# A minibinder against a chitobiase/beta-hexosaminidase C-terminal domain-containing protein

Target, a Bacillales sequence that may be one domain of the protein: MEFANGLIGLMKVAYNSAKDHQPPSSKSTPGNGKYTGPVDVKIETSEPATIYYTLDGSRPTFQSTKIKLSGTREFAETLKIEKTTTINYFTVDAAGNIEKNFNPLGNGKNYNSVTLTIK

Starting binder, 66 residues: DEFNMDNFSAEEFFRYASMALEEFIEQNPNSKYARRAKRILRALEEGYRKGASGAELMEIFLRGAQ

Co-folded model of the target and the binder:
């Protein structure tokens, strides 16, 4: 019961915090393309956020690899890409607003995607 | 605009419940409840993907938290 009440309390905090916040956005640099050799791909966010991503072409979910950028001065993370890779990703701010209103368990593709073809 | 779980749509319930579960896990990574919280989150994710209603998601959440 105390665990459940604690979770409900956290839901209430999240609800009240999210009502007026603008969702985060993110982008990757470089963009889609063909590259020689390894590429450092920078994912930047518009605000402190958690980046959820995949490297195997699958849809990202809350269970995907994540990078929490809260508490840093730079809103970015760099991934070294050494083979042809599609990076699918979305971000969630500390108030729980989800980038592009992406539903991580839905069927849609309202998440970000970048494909690096390594020659 | 009062917090009321009983009136949440599926999207609203999933959003706020997943936020709560992620926050709990982040704050309490070594708690005996951390594994349970992760299990609830996976169950909510599966239910939502399959089109569960807000009420069905709430049942998953509350049952998992007991």
């Amino acid at each position: 019961m105390e665990f459940a009440n604690g979770l409900i309390g956290l839901m209430k905090v999240a609800y009240n915090s999210a009502k007026d916040h603008q969702p985060p956005s993110s982008k990757s640099t470089p963009g889609n393309g063909k590259y020689t050799g390894p590429v450092d791909v920078k994912i930047e966010t518009s605000e402190p956020a958690t980046i959820y991503y995949t490297l195997d072409g699958s849809r990202p979910t809350f269970q995907s690899t994540k990078i929490k950028l809260s508490g840093t001065r730079e809103f970015a993370e760099t991934l070294k890409i050494e083979k042809t890779t599609t990076i699918n990703y979305f971000t969630v701010d500390a108030a729980g607003n989800i980038e592009k209103n992406f539903n991580p368990l839905g069927n849609g593709k309202n998440y970000n995607s970048v494909t690096l073809t390594i020659k | 605009d009062e917090f009321n779980m009983d009136n949440f749509s599926a999207e609203e319930f999933f959003r706020y419940a997943s936020m709560a579960l992620e926050e709990f896990i982040e704050q309490n990574p070594n708690s005996k409840y951390a594994r349970r919280a992760k299990r609830i989150l996976r169950a909510l994710e599966e239910g939502y993907r399959k089109g569960a209603s807000g009420a069905e998601l709430m049942e998953i959440f509350l049952r998992g938290a007991q």

The target site combines a largely hydrophobic helical stretch (F3, L7, M11, Y15) with loops carrying R59 to Q63 and G96 to K100, and nearby strand residues such as K66. All structures and binding changes here are model predictions, not observations. Each mutant is compared with the template, the best design so far. Edits are always in the binder, and target residues are marked as such.

## Helix 1 and its neighbours

R15H, in helix 1, leaves predicted affinity about the same. H15 hydrogen-bonds to the backbone of target G96 and rests against target G96 and I98. The starting design has no reliable pose to compare with, and it remains the template.

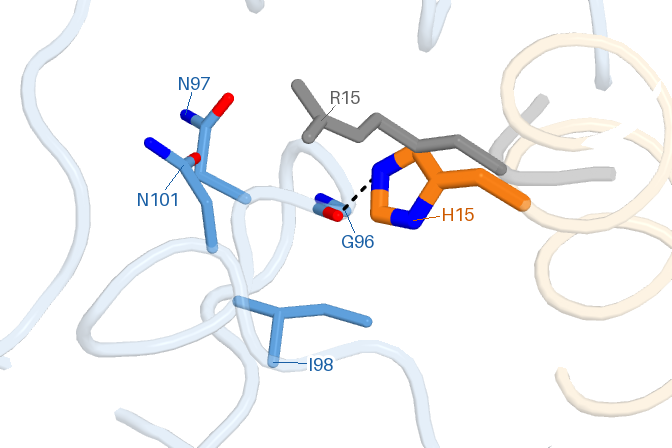
R15H near target G96, N97 and I98, with the old side chain gray, the new one orange and target residues blue. The close-ups each come from a single predicted structure, whose polar contacts are dashed; a bond that most other predictions lack is treated as absent in the text.

E22V with Y33N is expected to enhance affinity, and this mutant becomes the template. The binder now has a defined pose, with V22 in helix 1 against target F62 and N33 in helix 2 against target F3. Valine plausibly suits an aromatic neighbour better than charged glutamate does, but neither edit can be credited alone.

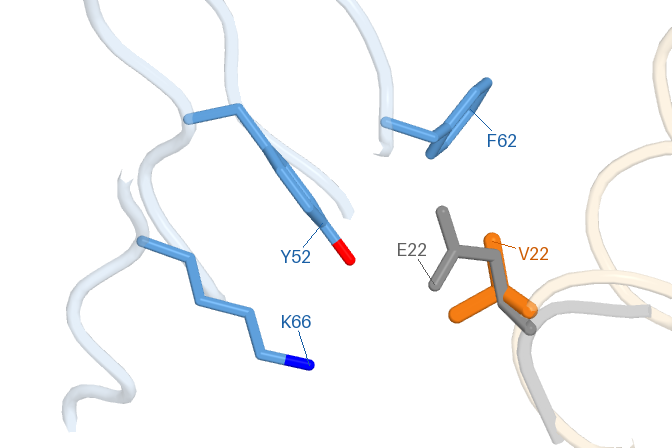
E22V with target Y52, F62 and K66.

Y16F, in helix 1, has a neutral predicted effect and is not kept. The ring still lies on target A14 and Y15 and now reaches target A18, which binder M19 leaves. The hydroxyl seems dispensable.

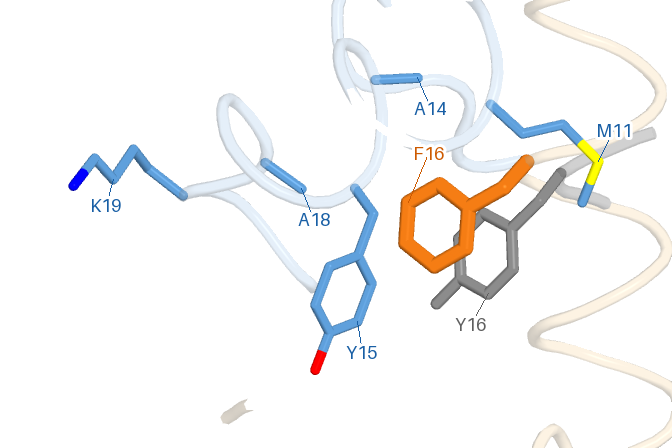
Y16F with target A14, Y15 and A18.

For D1S with E45D, predicted affinity holds level, and the template stays. At the N-terminus, D1 only grazes target Y15 and K19, whereas the S1 backbone hydrogen-bonds to target Y15. In helix 2, D45 still touches target T61 but trades a hydrogen bond to the target F62 backbone for a salt bridge with target R59. The pair's separate effects cannot be read from this mutant.

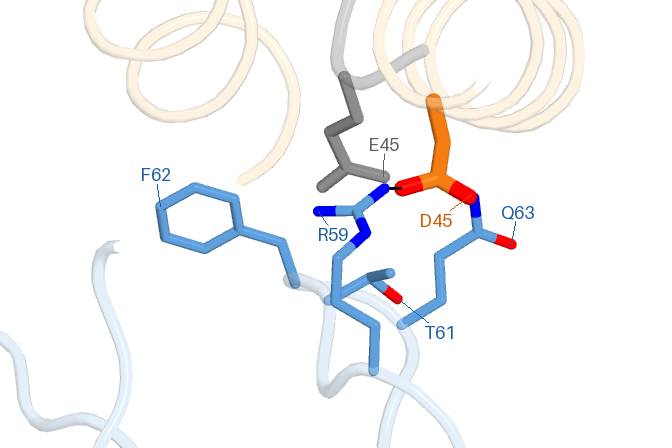
E45D with target R59, T61 and F62.

With R15Q, predicted affinity rises, giving a new template. Arginine only brushes the target loop from G96 to I98. Glutamine hydrogen-bonds to target N97 and the target G96 backbone while lying against target I98. Its shorter, neutral side chain probably fits the loop's polar groups better.

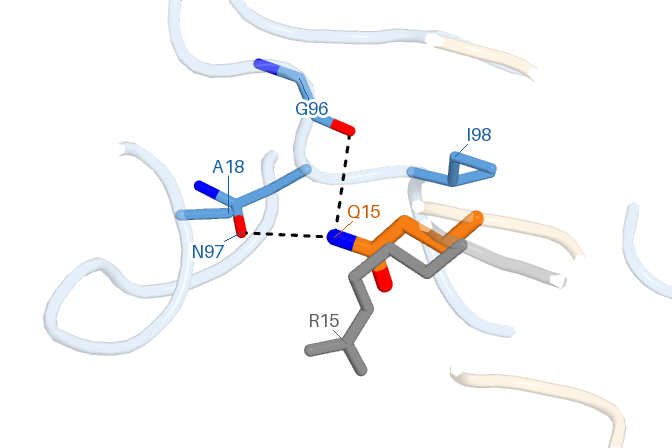
R15Q with target G96, N97 and I98.

## Facing the target's helical stretch

R36Q, in helix 2, makes no real difference to predicted affinity and is set aside. Both side chains lean on target F3, so that contact apparently needs no positive charge.

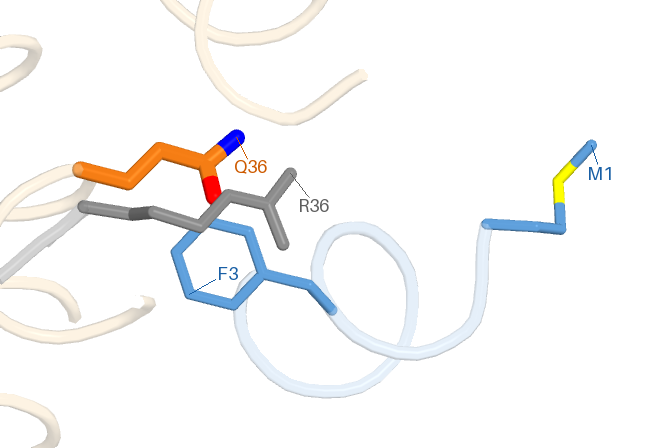
R36Q with target M1 and F3.

E2I with N33W is also expected to leave affinity unchanged, and neither is kept. Loop residue 2 stays at the fringe of target Y15, and W33 meets target F3 as asparagine does. The extra hydrophobic surface finds no new partner.

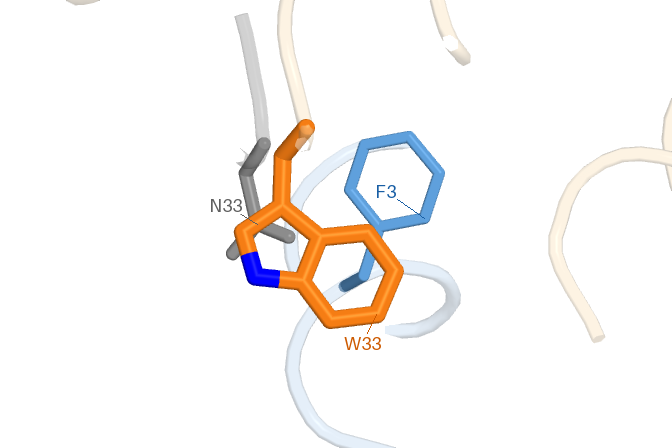
N33W with target F3.

The predicted effect of F61L, in helix 3, is negligible, so F61 stays. Phenylalanine sits against target L7 and M11, which the smaller leucine hardly reaches, and binder F8 loses target M11. The contacts do not explain why this looser packing is tolerated.

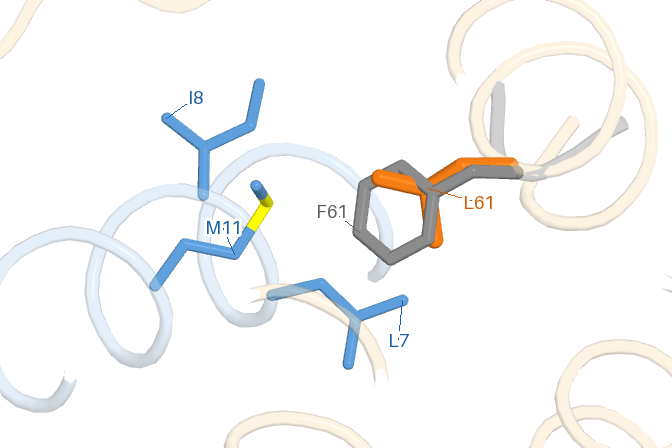
F61L with target L7, I8 and M11.

## The target's loops and the edges of the site

Q15L lowers predicted affinity and is dropped. Leucine keeps the contact with target I98 but cannot form glutamine's hydrogen bonds to target G96 and N97, a likely cause. Despite new contacts with target N103 and L105, binder E11 loses its salt bridge to target K100, and binder F14 leaves target F62.

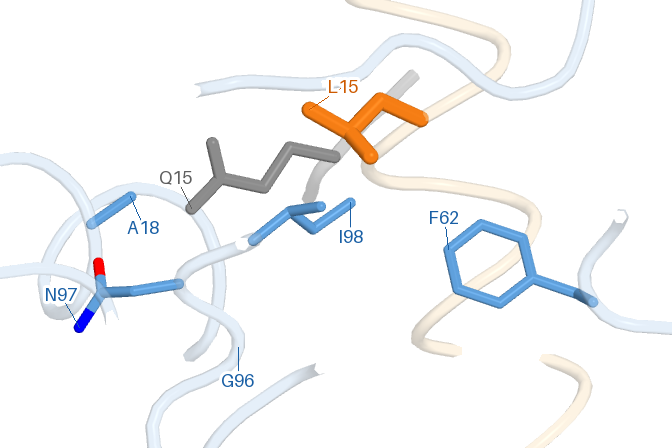
Q15L with target G96, N97 and I98.

E45L is expected to reduce affinity, and E45 stays. Glutamate lies against target T61 and F62 and hydrogen-bonds to the latter's backbone, while leucine finds no stable partner. The links from binder E11 to target K100 and binder F14 to target F62 vanish again, suggesting that this polar contact helps seat the binder.

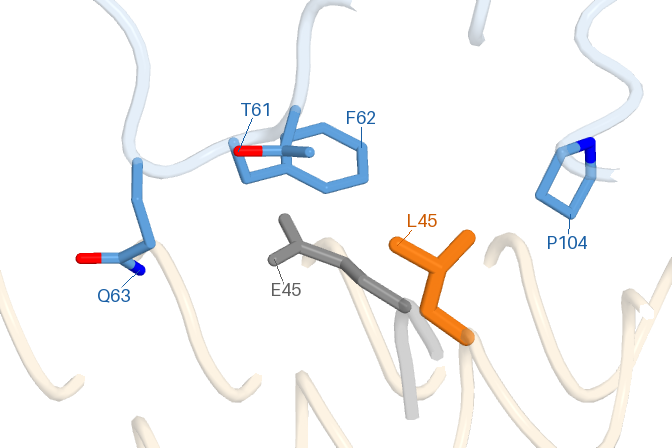
E45L with target T61, F62 and Q63.

Predicted affinity is steady with E2Y, which is not adopted. Tyrosine, like glutamate and isoleucine, merely skims target Y15, so this position seems to contribute little.

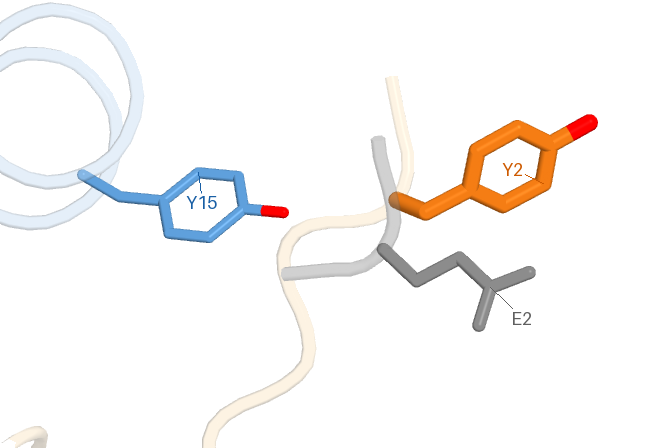
E2Y with target Y15.

N33M has no appreciable predicted effect, and N33 stays. Methionine touches target F3 just as asparagine and tryptophan do, so the position appears tolerant of both size and polarity.

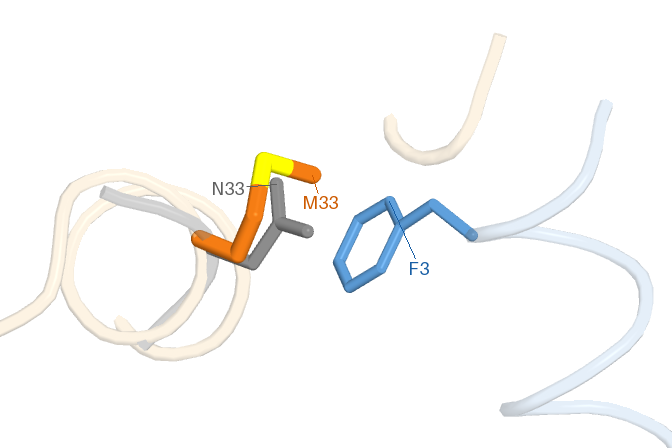
N33M with target F3.

With E26F, in helix 1, predicted affinity falls, and the edit is discarded. Glutamate forms a salt bridge with target K66, whereas the ring makes no lasting contact. Binder E11 and F14 also lose target K100 and F62, respectively. The charge pair may help hold the whole helix in place.

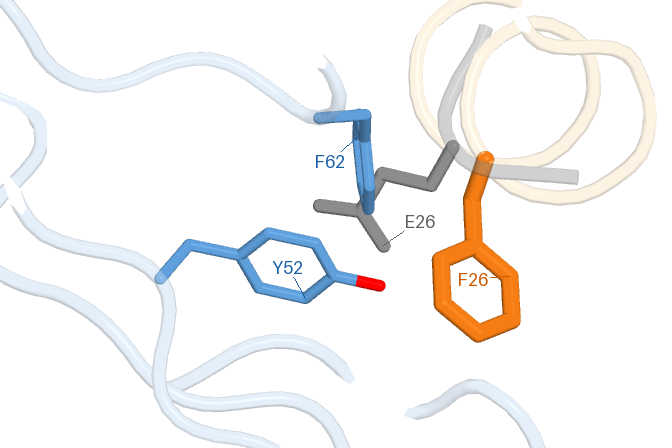
E26F with target Y52 and F62, the old binder laid onto the new pose.

The predicted effect of E45R is negative, so the template stands. The pose shifts, and arginine lands on target F75 instead of target T61 and F62. The same E11 and F14 contacts of the binder disappear. A long, positive side chain probably sits poorly near target R59 and cannot replace glutamate as a hydrogen-bond acceptor.

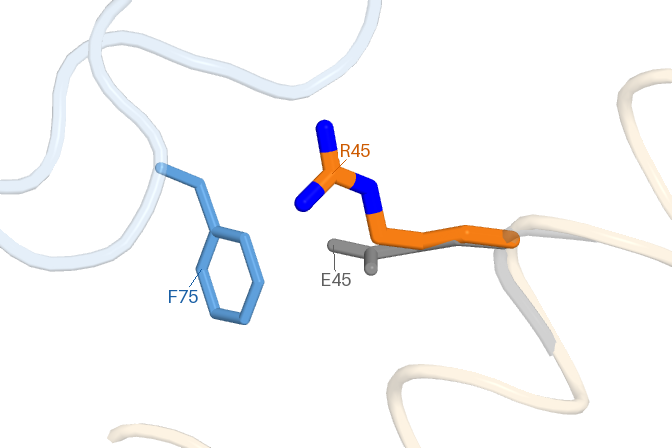
E45R with target F75, the old binder laid onto the new pose.

## Around target L7 and F62

F61Y leaves predicted affinity essentially where it is and is not kept. Tyrosine preserves the packing on target L7 and M11 and adds a hydrogen bond to the target L7 backbone. Meanwhile, binder L62 replaces binder F3 on target I8. As with leucine, changed contacts bring no net shift.

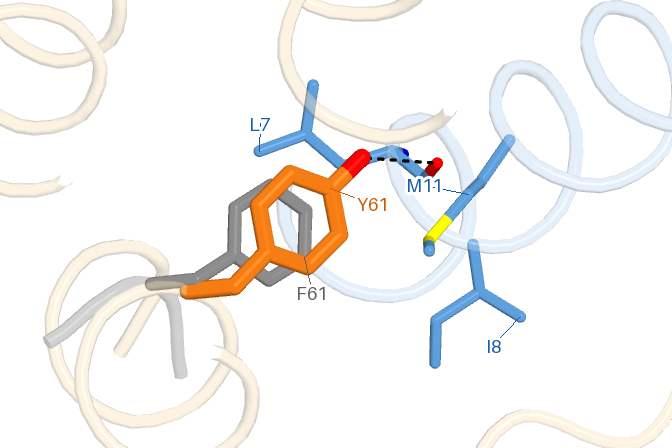
F61Y with target L7, I8 and M11.

E45D, now on its own, raises predicted affinity and joins the template. Aspartate gives up glutamate's contacts with target F62, stays on target T61 and forms a salt bridge with target R59. The shorter acid seems better placed for that pairing. The earlier neutral result included D1S and had R15 in the template, and either difference could have hidden the benefit.

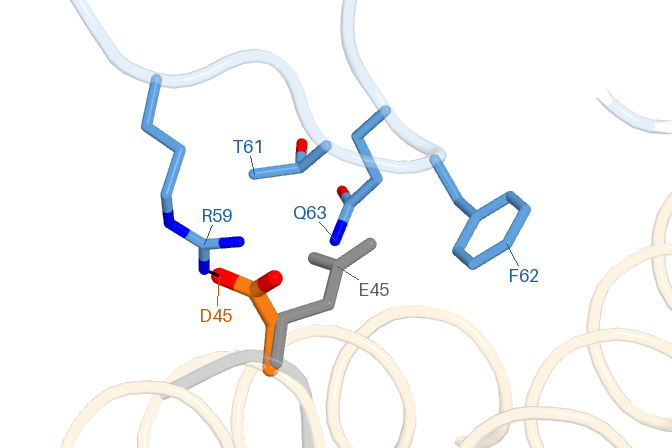
E45D with target R59, T61 and F62.

F14L, in helix 1, is expected to reduce affinity sharply and is rejected. Phenylalanine spans target F62 and I98, while leucine loses the first and scarcely reaches the second. Bridging these loops likely takes the size and flat face of a ring.

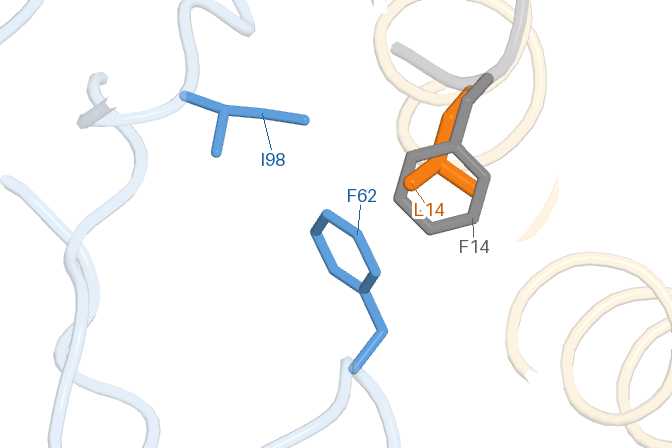
F14L with target F62 and I98.

Predicted affinity falls steeply with Q15D, so Q15 stays. In this template, glutamine hydrogen-bonds to target N97 and the target I98 backbone. Aspartate makes only glancing contact with target F62, I98 and N110, and binder F14 again loses target F62. Aspartate is shorter, charged and has no side-chain hydrogen-bond donor, all of which may count against it here.

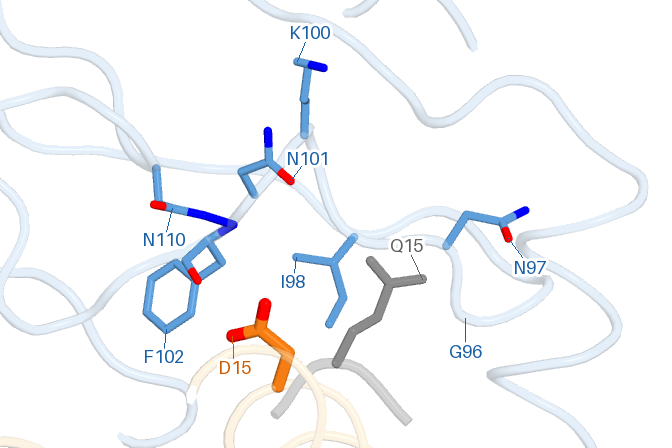
Q15D with target N97, I98 and N110.

I40K, in helix 2, has a positive predicted effect and becomes the template. Isoleucine touches target F3, whereas lysine lies against target L7, presumably through its hydrocarbon stem. Binder Y16 gains target A14, binder L62 gains target I8, and binder A65 forms a backbone-to-backbone hydrogen bond with target A4, though binder D45 leaves target T61. Lysine makes no salt bridge, so the gain may come from this wider repacking.

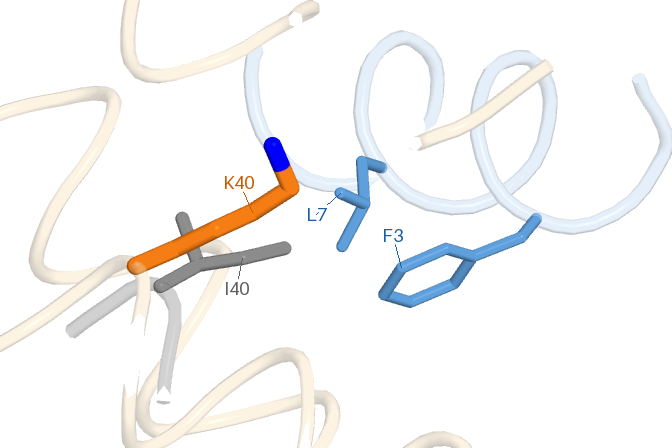
I40K with target F3 and L7.

## The whole interface

The best design carries R15Q, E22V, Y33N, I40K and E45D. Its modelled interface is confident, and its predicted affinity is far above that of the start.

Final binder: DEFNMDNFSAEEFFQYASMALVEFIEQNPNSKNARRAKRKLRALDEGYRKGASGAELMEIFLRGAQ

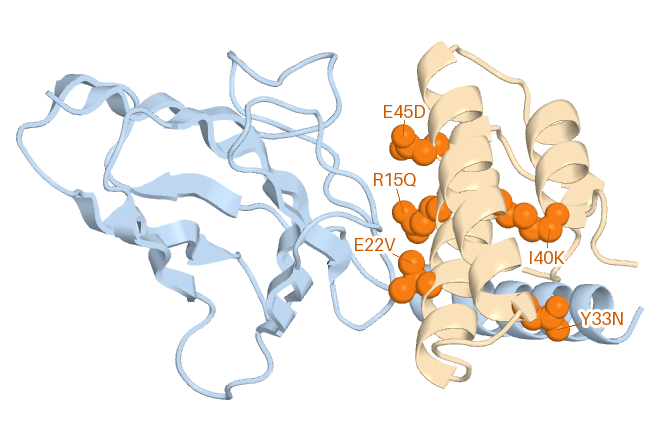
The final complex, with the target pale blue, the binder pale orange and side chains that differ from the start as orange spheres.

The predictions favor a hydrophobic centre with well-matched polar contacts around it. Binder position 14 does best with phenylalanine bridging target F62 and I98. Position 15 favors glutamine, whose neutral amide hydrogen-bonds to the loop around target N97. Acids suit position 26, facing target K66, and position 45, where aspartate pairs with target R59. Lysine is preferred to isoleucine at 40, beside target L7. V22 on target F62 belongs to the favored design, though it is only tested together with N33.

Binder F3, F8, Y16, F24 and F61 cover the target's helical stretch, where the edits tried at 16 and 61 change little. Positions 2, 33 and 36 are similarly tolerant. The predictions argue against shrinking F14 to leucine, placing leucine or aspartate at 15, replacing the acid at 26 or 45 with a hydrophobic residue, and reversing the charge at 45.